# Shaping a nanobody against a GyrI-like protein

The target is a GyrI-like small molecule binding domain-containing protein from Enterococcus, and the sequence used here may be just one domain of it. The site is a surface made mostly of strands, where hydrophobic side chains lie among polar and charged ones, with a few loop residues alongside.

Target sequence: MFEPTKPRHSDVPFDVVPEHMQQEIWHMIFMRPMKGLPLTSPQRFHFFKNKIAGTLSVVYSQSDPYFSDGITAPYVEAYKDIEFPKAMYVYDDGNELLMTLDEKPV

The binder is a nanobody of 119 residues, starting from this sequence: QVQLVESGGGLVQPGGSLRLSCAASGSSFRIHLMGWYRQAPGEQRESVASMSSGGRTTYADSVKGRFTISRDNAKNTVALQMNSLKPEDTAVYYCHAIALVDDDFEEYWGQGTQVTVSS

Folding the sequences together gives this model.
């Protein structure tokens, strides 16, 4: 069960997904607008950087029950040279919530 | 695969209004994010507005208060209502979407529709 009060950990390096972005992603999970839907493992994040337009699009989803959200926004200068991963996941591993780039078996 | 088709572009006087529409079609897809970008000749493409499936919206500062993005969930469409148009809004407007297709998220672009605001 995906419990929001569990300890949060990340194994994602800050030069892959900056620390402030990781904190915003935690915020997206726990402050999401669709009340009443349970949080399930994993929470998925997909990144689309457009260097020409200077924007980053982030798509947030879970499979069952289905939920999705997303945002496109200009990125700050500090993110100009960051190559974001295709995807990032947050798992409930039983004792803690783990943010990771590794998609785990079901 | 998803195809995006824009409509509603054209020629309008300054201060006028236009409504752009973009329809997504294809098989076995689910839209997560739709929006609009624009590009004038010799300029960089820029984000204009976006809307997520959950209803979260964003707008460029230059269009805030004049443009409104909306979607029709039944038709997989997004629209951009453009009011108080200025010559600086002249550009090709591109529909943009991020959709889930065959368990993978993919980015899609329309062919573009010309908006011209003539003084």
């Amino acid at each position: 069960m995906f419990e929001p009060t569990k300890p949060r950990h990340s194994d994602v390096p800050f030069d892959v997904v900056p620390e402030h972005m990781q904190q915003e992603i935690w915020h997206m999970i726990f402050m999401r607008p669709m009340k009443g839907l349970p949080l399930t493992s994993p929470q998925r994040f997909h990144f689309f950087k457009n260097k020409i337009a200077g924007t980053l699009s982030v798509v947030y989803s879970q499979s069952d029950p289905y939920f999705s959200d997303g945002i496109t926004a200009p990125y700050v200068e500090a993110y100009k040279d960051i190559e974001f991963p295709k995807a990032m996941y947050v798992y409930d591993d039983g004792n803690e919530l783990l943010m990771t780039l590794d998609e785990k078996p079901v | 695969q998803v195809q995006l088709v824009e409509s509603g572009g054209g020629l309008v006087q300054p201060g006028g209004s236009l409504r752009l529409s973009c329809a997504a079609s294809g098989s076995s897809f689910r839209i997560h994010l739709m929006g609009w970008y624009r590009q004038a000749p010799g300029e960089q493409r820029e984000s204009v507005a976006s809307m997520s499936s959950g209803g979260r919206t964003t707008y460029a500062d230059s269009v805030k208060g004049r443009f409104t993005i909306s979607r029709d969930n039944a038709k997989n469409t997004v629209a951009l209502q453009m009011n108080s148009l200025k010559p600086e809004d002249t550009a090709v407007y591109y529909c943009h979407a991020i959709a889930l297709v065959d368990d993978d998220f993919e980015e899609y672009w329309g062919q573009g529709t010309q908006v011209t605001v003539s003084s």

Residues are numbered sequentially along each chain, not by an antibody scheme. Every structure and binding outcome here comes from computation, and none has been measured. Each design is built on the best so far, called the incumbent, and compared with it.

## CDR1 and CDR2 along the strand surface

What happens with L33N, in the binder's CDR1? It is predicted to impair binding severely. Leu33 rests against the target's Gly70 and Ile71, whereas with asparagine the nanobody cannot be placed reliably at all. The side chains are similar in size, so the likely problem is a polar amide on a patch that suits hydrocarbon.

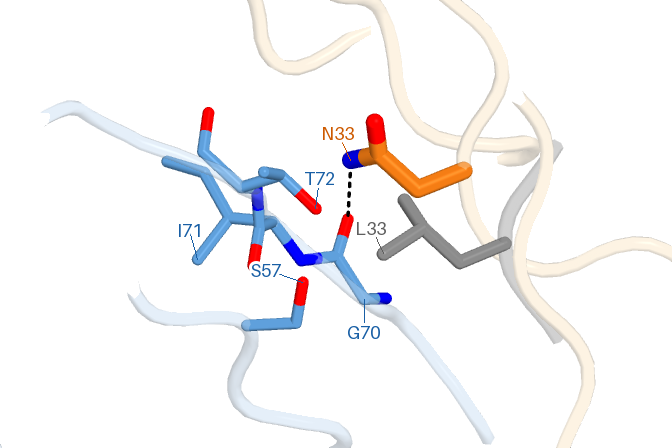
L33N beside target Ser57, Gly70, Ile71 and Thr72, with the old side chain gray, the new one orange and target residues blue. Here and below, any dashes link polar atoms that lie close in one sampled model; the text follows the consensus of the predictions, so the two can differ.

How does S52T, in CDR2, fare? Predicted binding is greatly impaired. The binder's Ser52 hydrogen-bonds to target Asp69 and sits against both Asp69 and Gly70, but the threonine design has no dependable bound arrangement. Threonine keeps the hydroxyl and adds a methyl group, which suggests there is little room for a branch here.

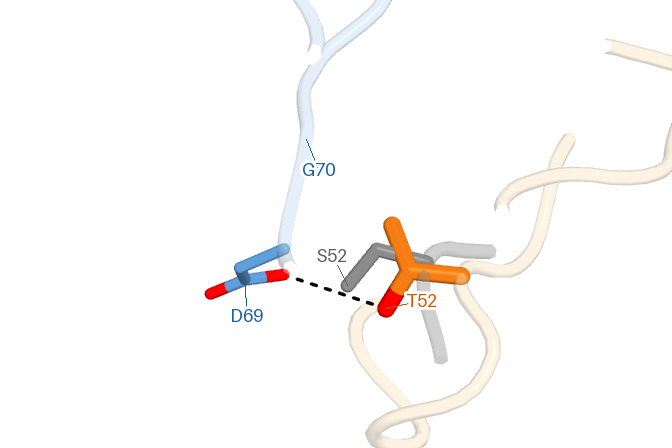
S52T with target Asp69 and Gly70.

What does R56F do, further along CDR2? This replacement is predicted to impair binding. The binder's Arg56 lies across target Asp69 and Ile71 and forms a salt bridge with the aspartate. Phenylalanine still touches Asp69 but loses both the bridge and Ile71, and an uncharged ring is probably a poor partner for a carboxylate.

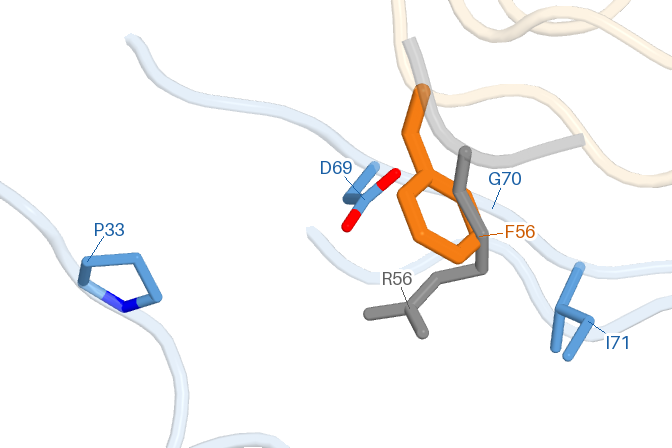
R56F with target Pro33, Asp69, Gly70 and Ile71.

And G54A, in the same loop? It is predicted to improve binding, so this design becomes the incumbent. The binder's Gly54 only grazes target Ser68 and Asp69, while alanine settles against Phe67 and Asp69. The added methyl may fill a small gap, and it may also steady the loop, since alanine allows fewer backbone shapes than glycine.

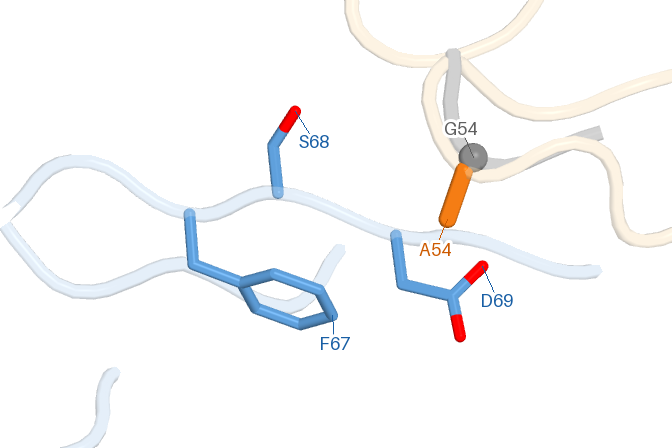
G54A with target Phe67, Ser68 and Asp69.

## CDR3 and the neighbouring loops

What comes of pairing L33H in CDR1 with I98L in CDR3? Together they are predicted to impair binding sharply. In the incumbent, Leu33 covers target Gly70 and Ile71, and Ile98 covers target Phe48 and Val59. With both patches altered, no trustworthy complex emerges. A polar ring at position 33 would fit the earlier trouble with asparagine, but either replacement could be responsible.

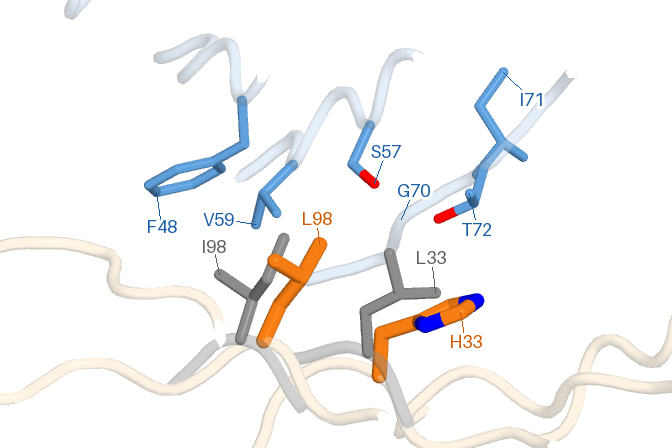
L33H and I98L with target Phe48, Ser57, Val59, Gly70, Ile71 and Thr72.

How do E106V and E107R, neighbours in CDR3, perform? The pair is predicted to impair binding. Binder position 106 just brushes target Phe48 either way. Arg107 keeps the glutamate's packing on Phe48 and adds a hydrogen bond to the backbone of target Lys49, but the binder's Asp104 loses its salt bridge with target Lys86. Making this loop less negative may suit the nearby lysines poorly.

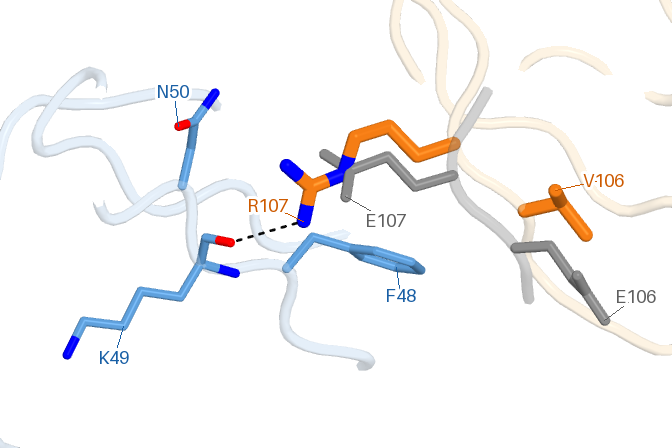
E106V and E107R with target Phe48, Lys49 and Asn50.

What about S53D with T58N, both in CDR2? The combination is predicted to improve binding, and both replacements join the incumbent. Binder position 53 trades serine's hydrogen bonds to target Ser68 for one from aspartate to target Tyr66, while the binder's His32 switches the opposite way. Asn58, like threonine, packs against target Ile71 and bonds to the Thr72 backbone.

The binder's Ser50 also gains a bond to that backbone, and its framework Tyr37 now touches Thr72. The benefit may come from this rearranged network, and neither replacement can be credited alone.

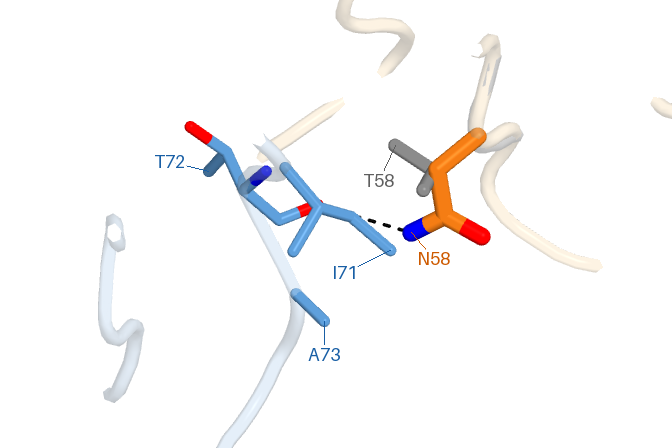
T58N with target Ile71, Thr72 and Ala73.

## CDR1 and CDR2 around target Tyr66 to Thr72

Where do S50T and R56L, in the CDR2 region, lead? They are predicted to impair binding heavily, leaving the nanobody's placement uncertain. The incumbent's Ser50 nestles against target Thr72 and bonds to its backbone, and Arg56 pairs with target Asp69. Leucine cannot supply that charge, and threonine may crowd a close contact, though their effects cannot be separated.

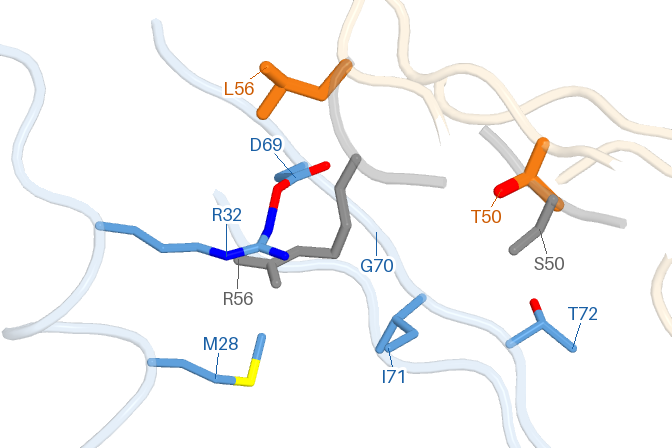
S50T and R56L with target Met28, Arg32, Asp69, Gly70, Ile71 and Thr72.

What is the effect of R30K in CDR1? Predicted binding is essentially unchanged, and the incumbent keeps arginine. Both side chains lean on target Tyr66, so either long, basic residue seems adequate. The binder's Leu33 loses a contact with target Val59 that it has in the incumbent, at no evident cost.

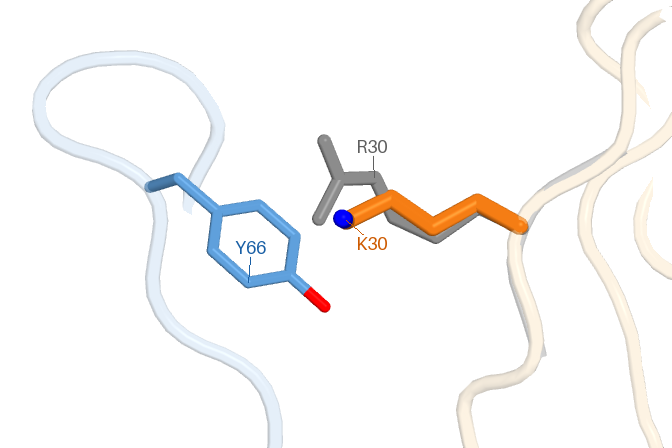
R30K with target Tyr66.

How does the binder respond to L33R in CDR1 plus D53H in CDR2? A large impairment of binding is predicted, and no bound position can be assigned with confidence. The pair removes Leu33 from target Val59, Gly70 and Ile71, along with the aspartate that bonds to target Tyr66. Burying arginine's charge on a hydrophobic patch is a plausible cause, but histidine may contribute.

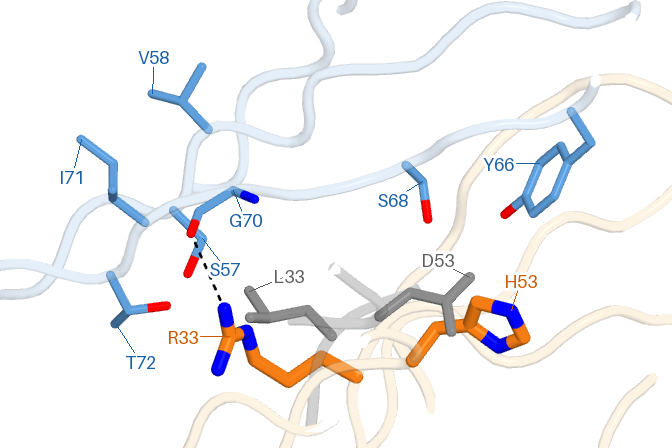
L33R and D53H with target Ser57, Val58, Tyr66, Ser68, Gly70, Ile71 and Thr72.

What does S52A bring to CDR2? It is predicted to leave binding about where it is, so serine stays. Alanine gives up the hydrogen bond to target Asp69 but still fits against Asp69 and Gly70. Set beside the threonine design, this suggests that small size matters more at binder position 52 than the hydroxyl does.

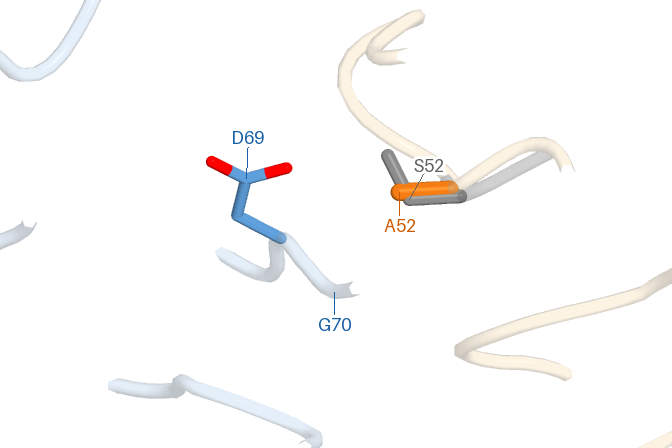
S52A with target Asp69 and Gly70.

And D53E, next door? The prediction shows no real change in binding, and aspartate is retained. Glutamate preserves the hydrogen bond to target Tyr66 and adds packing on Tyr66 and Ser68. The binder's Arg30 also bonds to Tyr66, and its Ala54 regains contact with target Phe67. Why these extra contacts bring no gain is unclear.

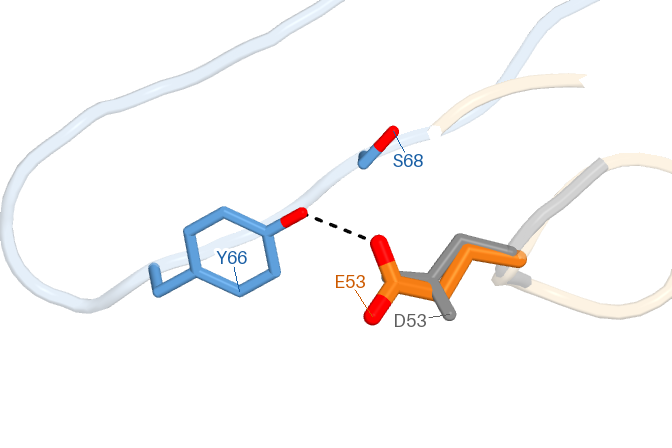
D53E with target Tyr66 and Ser68.

## CDR3 over target Arg44, Phe48 and Lys86

What follows from L100E in CDR3? This replacement is predicted to improve binding and is carried forward. The binder's Leu100 has no lasting contact with the target, whereas glutamate forms a salt bridge with target Arg44. Nearby, the binder's Phe105 gains packing on Arg44 and a backbone hydrogen bond to target Lys86, and its Glu106 pairs with that lysine. The new charge appears to anchor the loop against a basic part of the site.

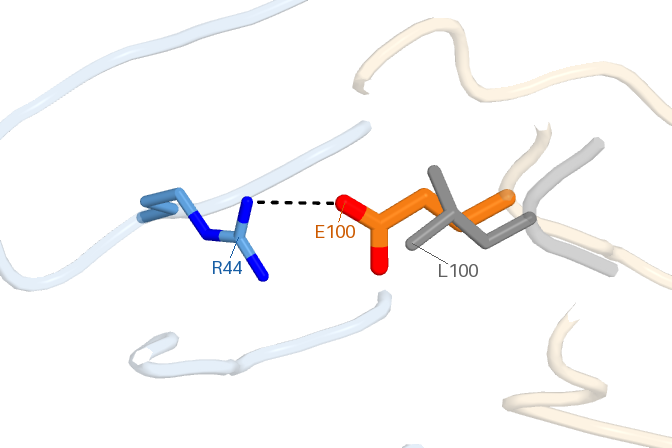
L100E with target Arg44.

How does E106L compare, in the same loop? Binding is predicted to hold roughly steady, and the incumbent is kept. Leucine only skims target Phe48, and both the salt bridge to target Lys86 and the bond from the binder's Phe105 backbone disappear. Those links seem dispensable, perhaps because water competes well for exposed polar groups.

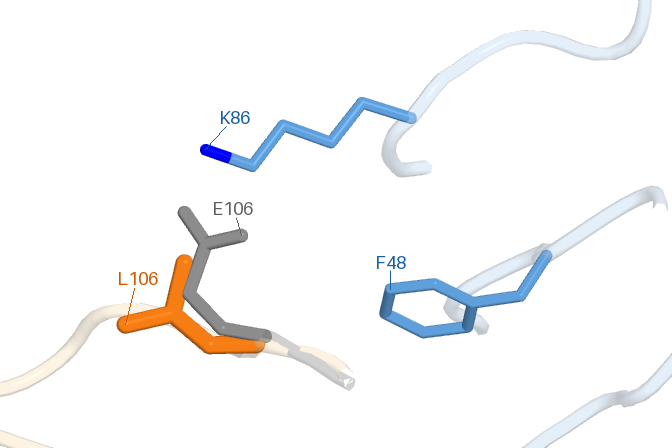
E106L with target Phe48 and Lys86.

What about F105I, one position earlier? It is predicted neither to improve nor to impair binding appreciably, so phenylalanine remains. Isoleucine still covers target His46 and Phe48, although the contacts with Arg44 and Lys86 go, and the binder's Asp53 picks up packing on target Ser68. A hydrophobic side chain seems sufficient here, even without a ring.

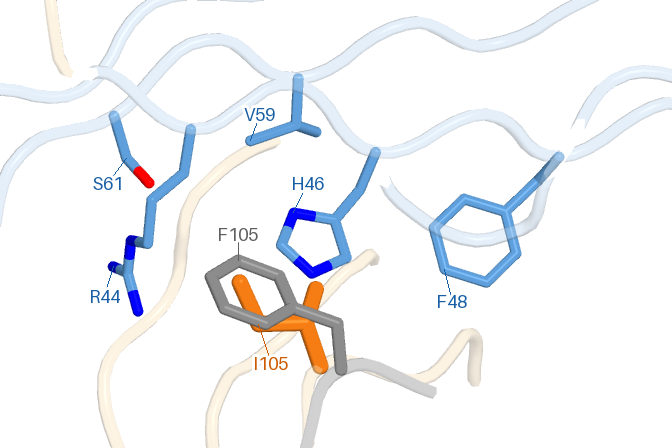
F105I with target Arg44, His46, Phe48, Val59 and Ser61.

What happens when H96L and I98R enter CDR3 together? They are predicted to impair binding substantially. The binder's His96 lightly touches target Ser57 and Thr72, and leucine makes no stable contact. Arg98 keeps isoleucine's packing on target Phe48 and Val59 and adds a hydrogen bond to Ser57.

Elsewhere, the binder's Phe105 loses Phe48 and its bond to target Lys86, and Ser50 loses its packing on Thr72. A long, charged side chain may disrupt the hydrophobic cluster, though H96L could share the blame.

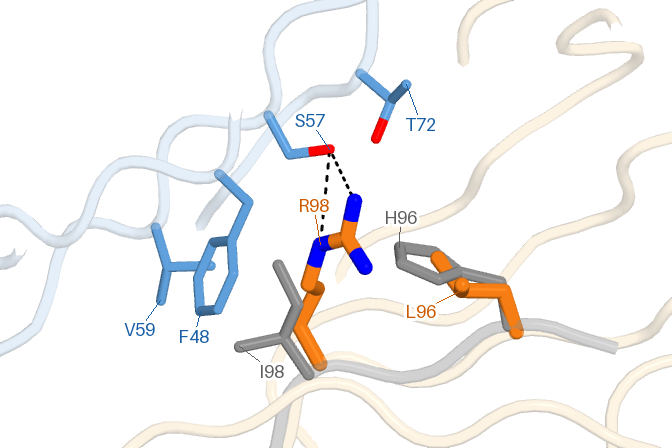
H96L and I98R with target Phe48, Ser57, Val59 and Thr72.

## CDR1 and CDR2 near target Val59 and Asp69

How does H32W fare in CDR1? Predicted binding is strongly impaired. Tryptophan keeps histidine's packing on target Val59, Tyr66 and Ser68 and reaches Ser61, but drops the hydrogen bond to Ser68. The binder's Ala54 loses a backbone-to-backbone bond with Ser68, and its Glu100 and Phe105 both let go of target Arg44.

New links from binder Asp53 to Ser68 and from binder Asp104 to target Lys86 evidently do not compensate. The larger ring probably nudges the neighbouring loops out of position.

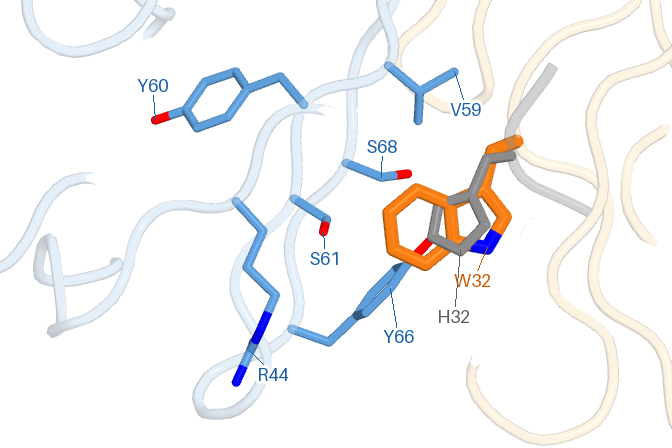
H32W with target Arg44, Val59, Tyr60, Ser61, Tyr66 and Ser68.

What does R56K do in CDR2? It makes little predicted difference to binding, and arginine stays. Lysine loses the packing on target Ile71 but holds the salt bridge with Asp69. Phenylalanine loses both and does worse, which points to positive charge as the useful feature at binder position 56.

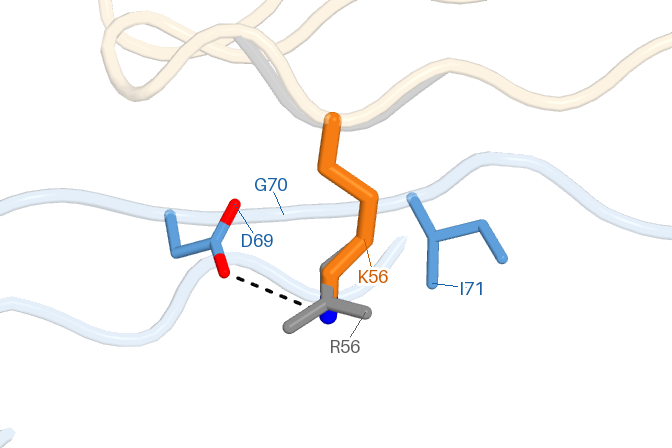
R56K with target Asp69, Gly70 and Ile71.

What is the result of L33G in CDR1? It is predicted to impair binding markedly. Leucine spans target Val59, Gly70 and Ile71, while glycine keeps no consistent contact and probably leaves a hollow. Taken with the asparagine design, this suggests binder position 33 needs both bulk and hydrophobic character.

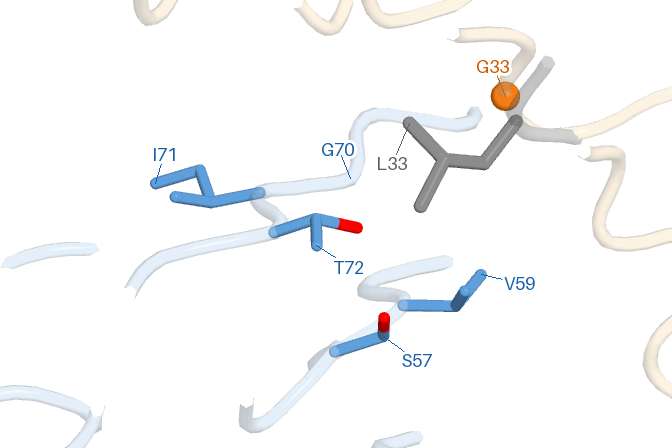
L33G with target Ser57, Val59, Gly70, Ile71 and Thr72.

## The whole interface

The best design overall carries S53D, G54A, T58N and L100E. It is predicted to improve binding greatly over the starting nanobody, and its interface is modelled with confidence.

Final sequence: QVQLVESGGGLVQPGGSLRLSCAASGSSFRIHLMGWYRQAPGEQRESVASMSDAGRTNYADSVKGRFTISRDNAKNTVALQMNSLKPEDTAVYYCHAIAEVDDDFEEYWGQGTQVTVSS

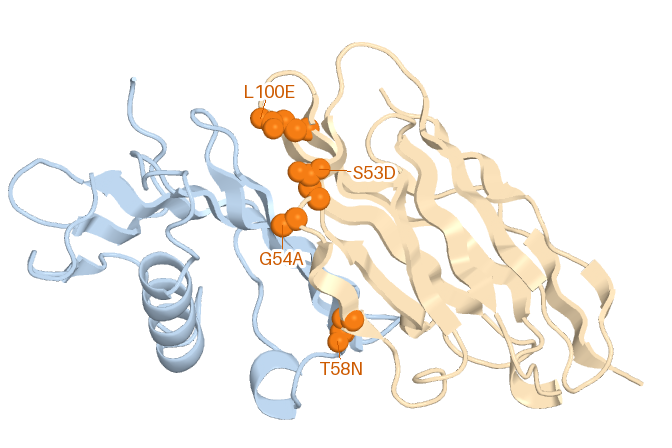
The final complex, with the target pale blue, the binder pale orange and side chains that differ from the start shown as orange spheres.

The predictions favor a hydrophobic centre, with binder Leu33 on target Val59, Gly70 and Ile71, and binder Ile98 on target Phe48 and Val59, although position 98 is only ever changed in pairs. Phenylalanine or isoleucine at binder position 105 covers target His46 and Phe48, and His32 fits beside target Tyr66 and Ser68.

Around that centre, they favor complementary charges: arginine or lysine at binder position 56 for target Asp69, and glutamate at 100 for target Arg44. CDR2 does well with serine or alanine at 52, alanine at 54, and an acidic residue at 53 together with asparagine at 58. Positions 30 and 106 look more forgiving.

The modelled designs argue against a polar residue or glycine at binder position 33, a branched side chain at 52, a bulky ring at 32 and loss of the positive charge at 56. Added contacts help only sometimes, and the predictions favor those that leave the rest of the interface well seated.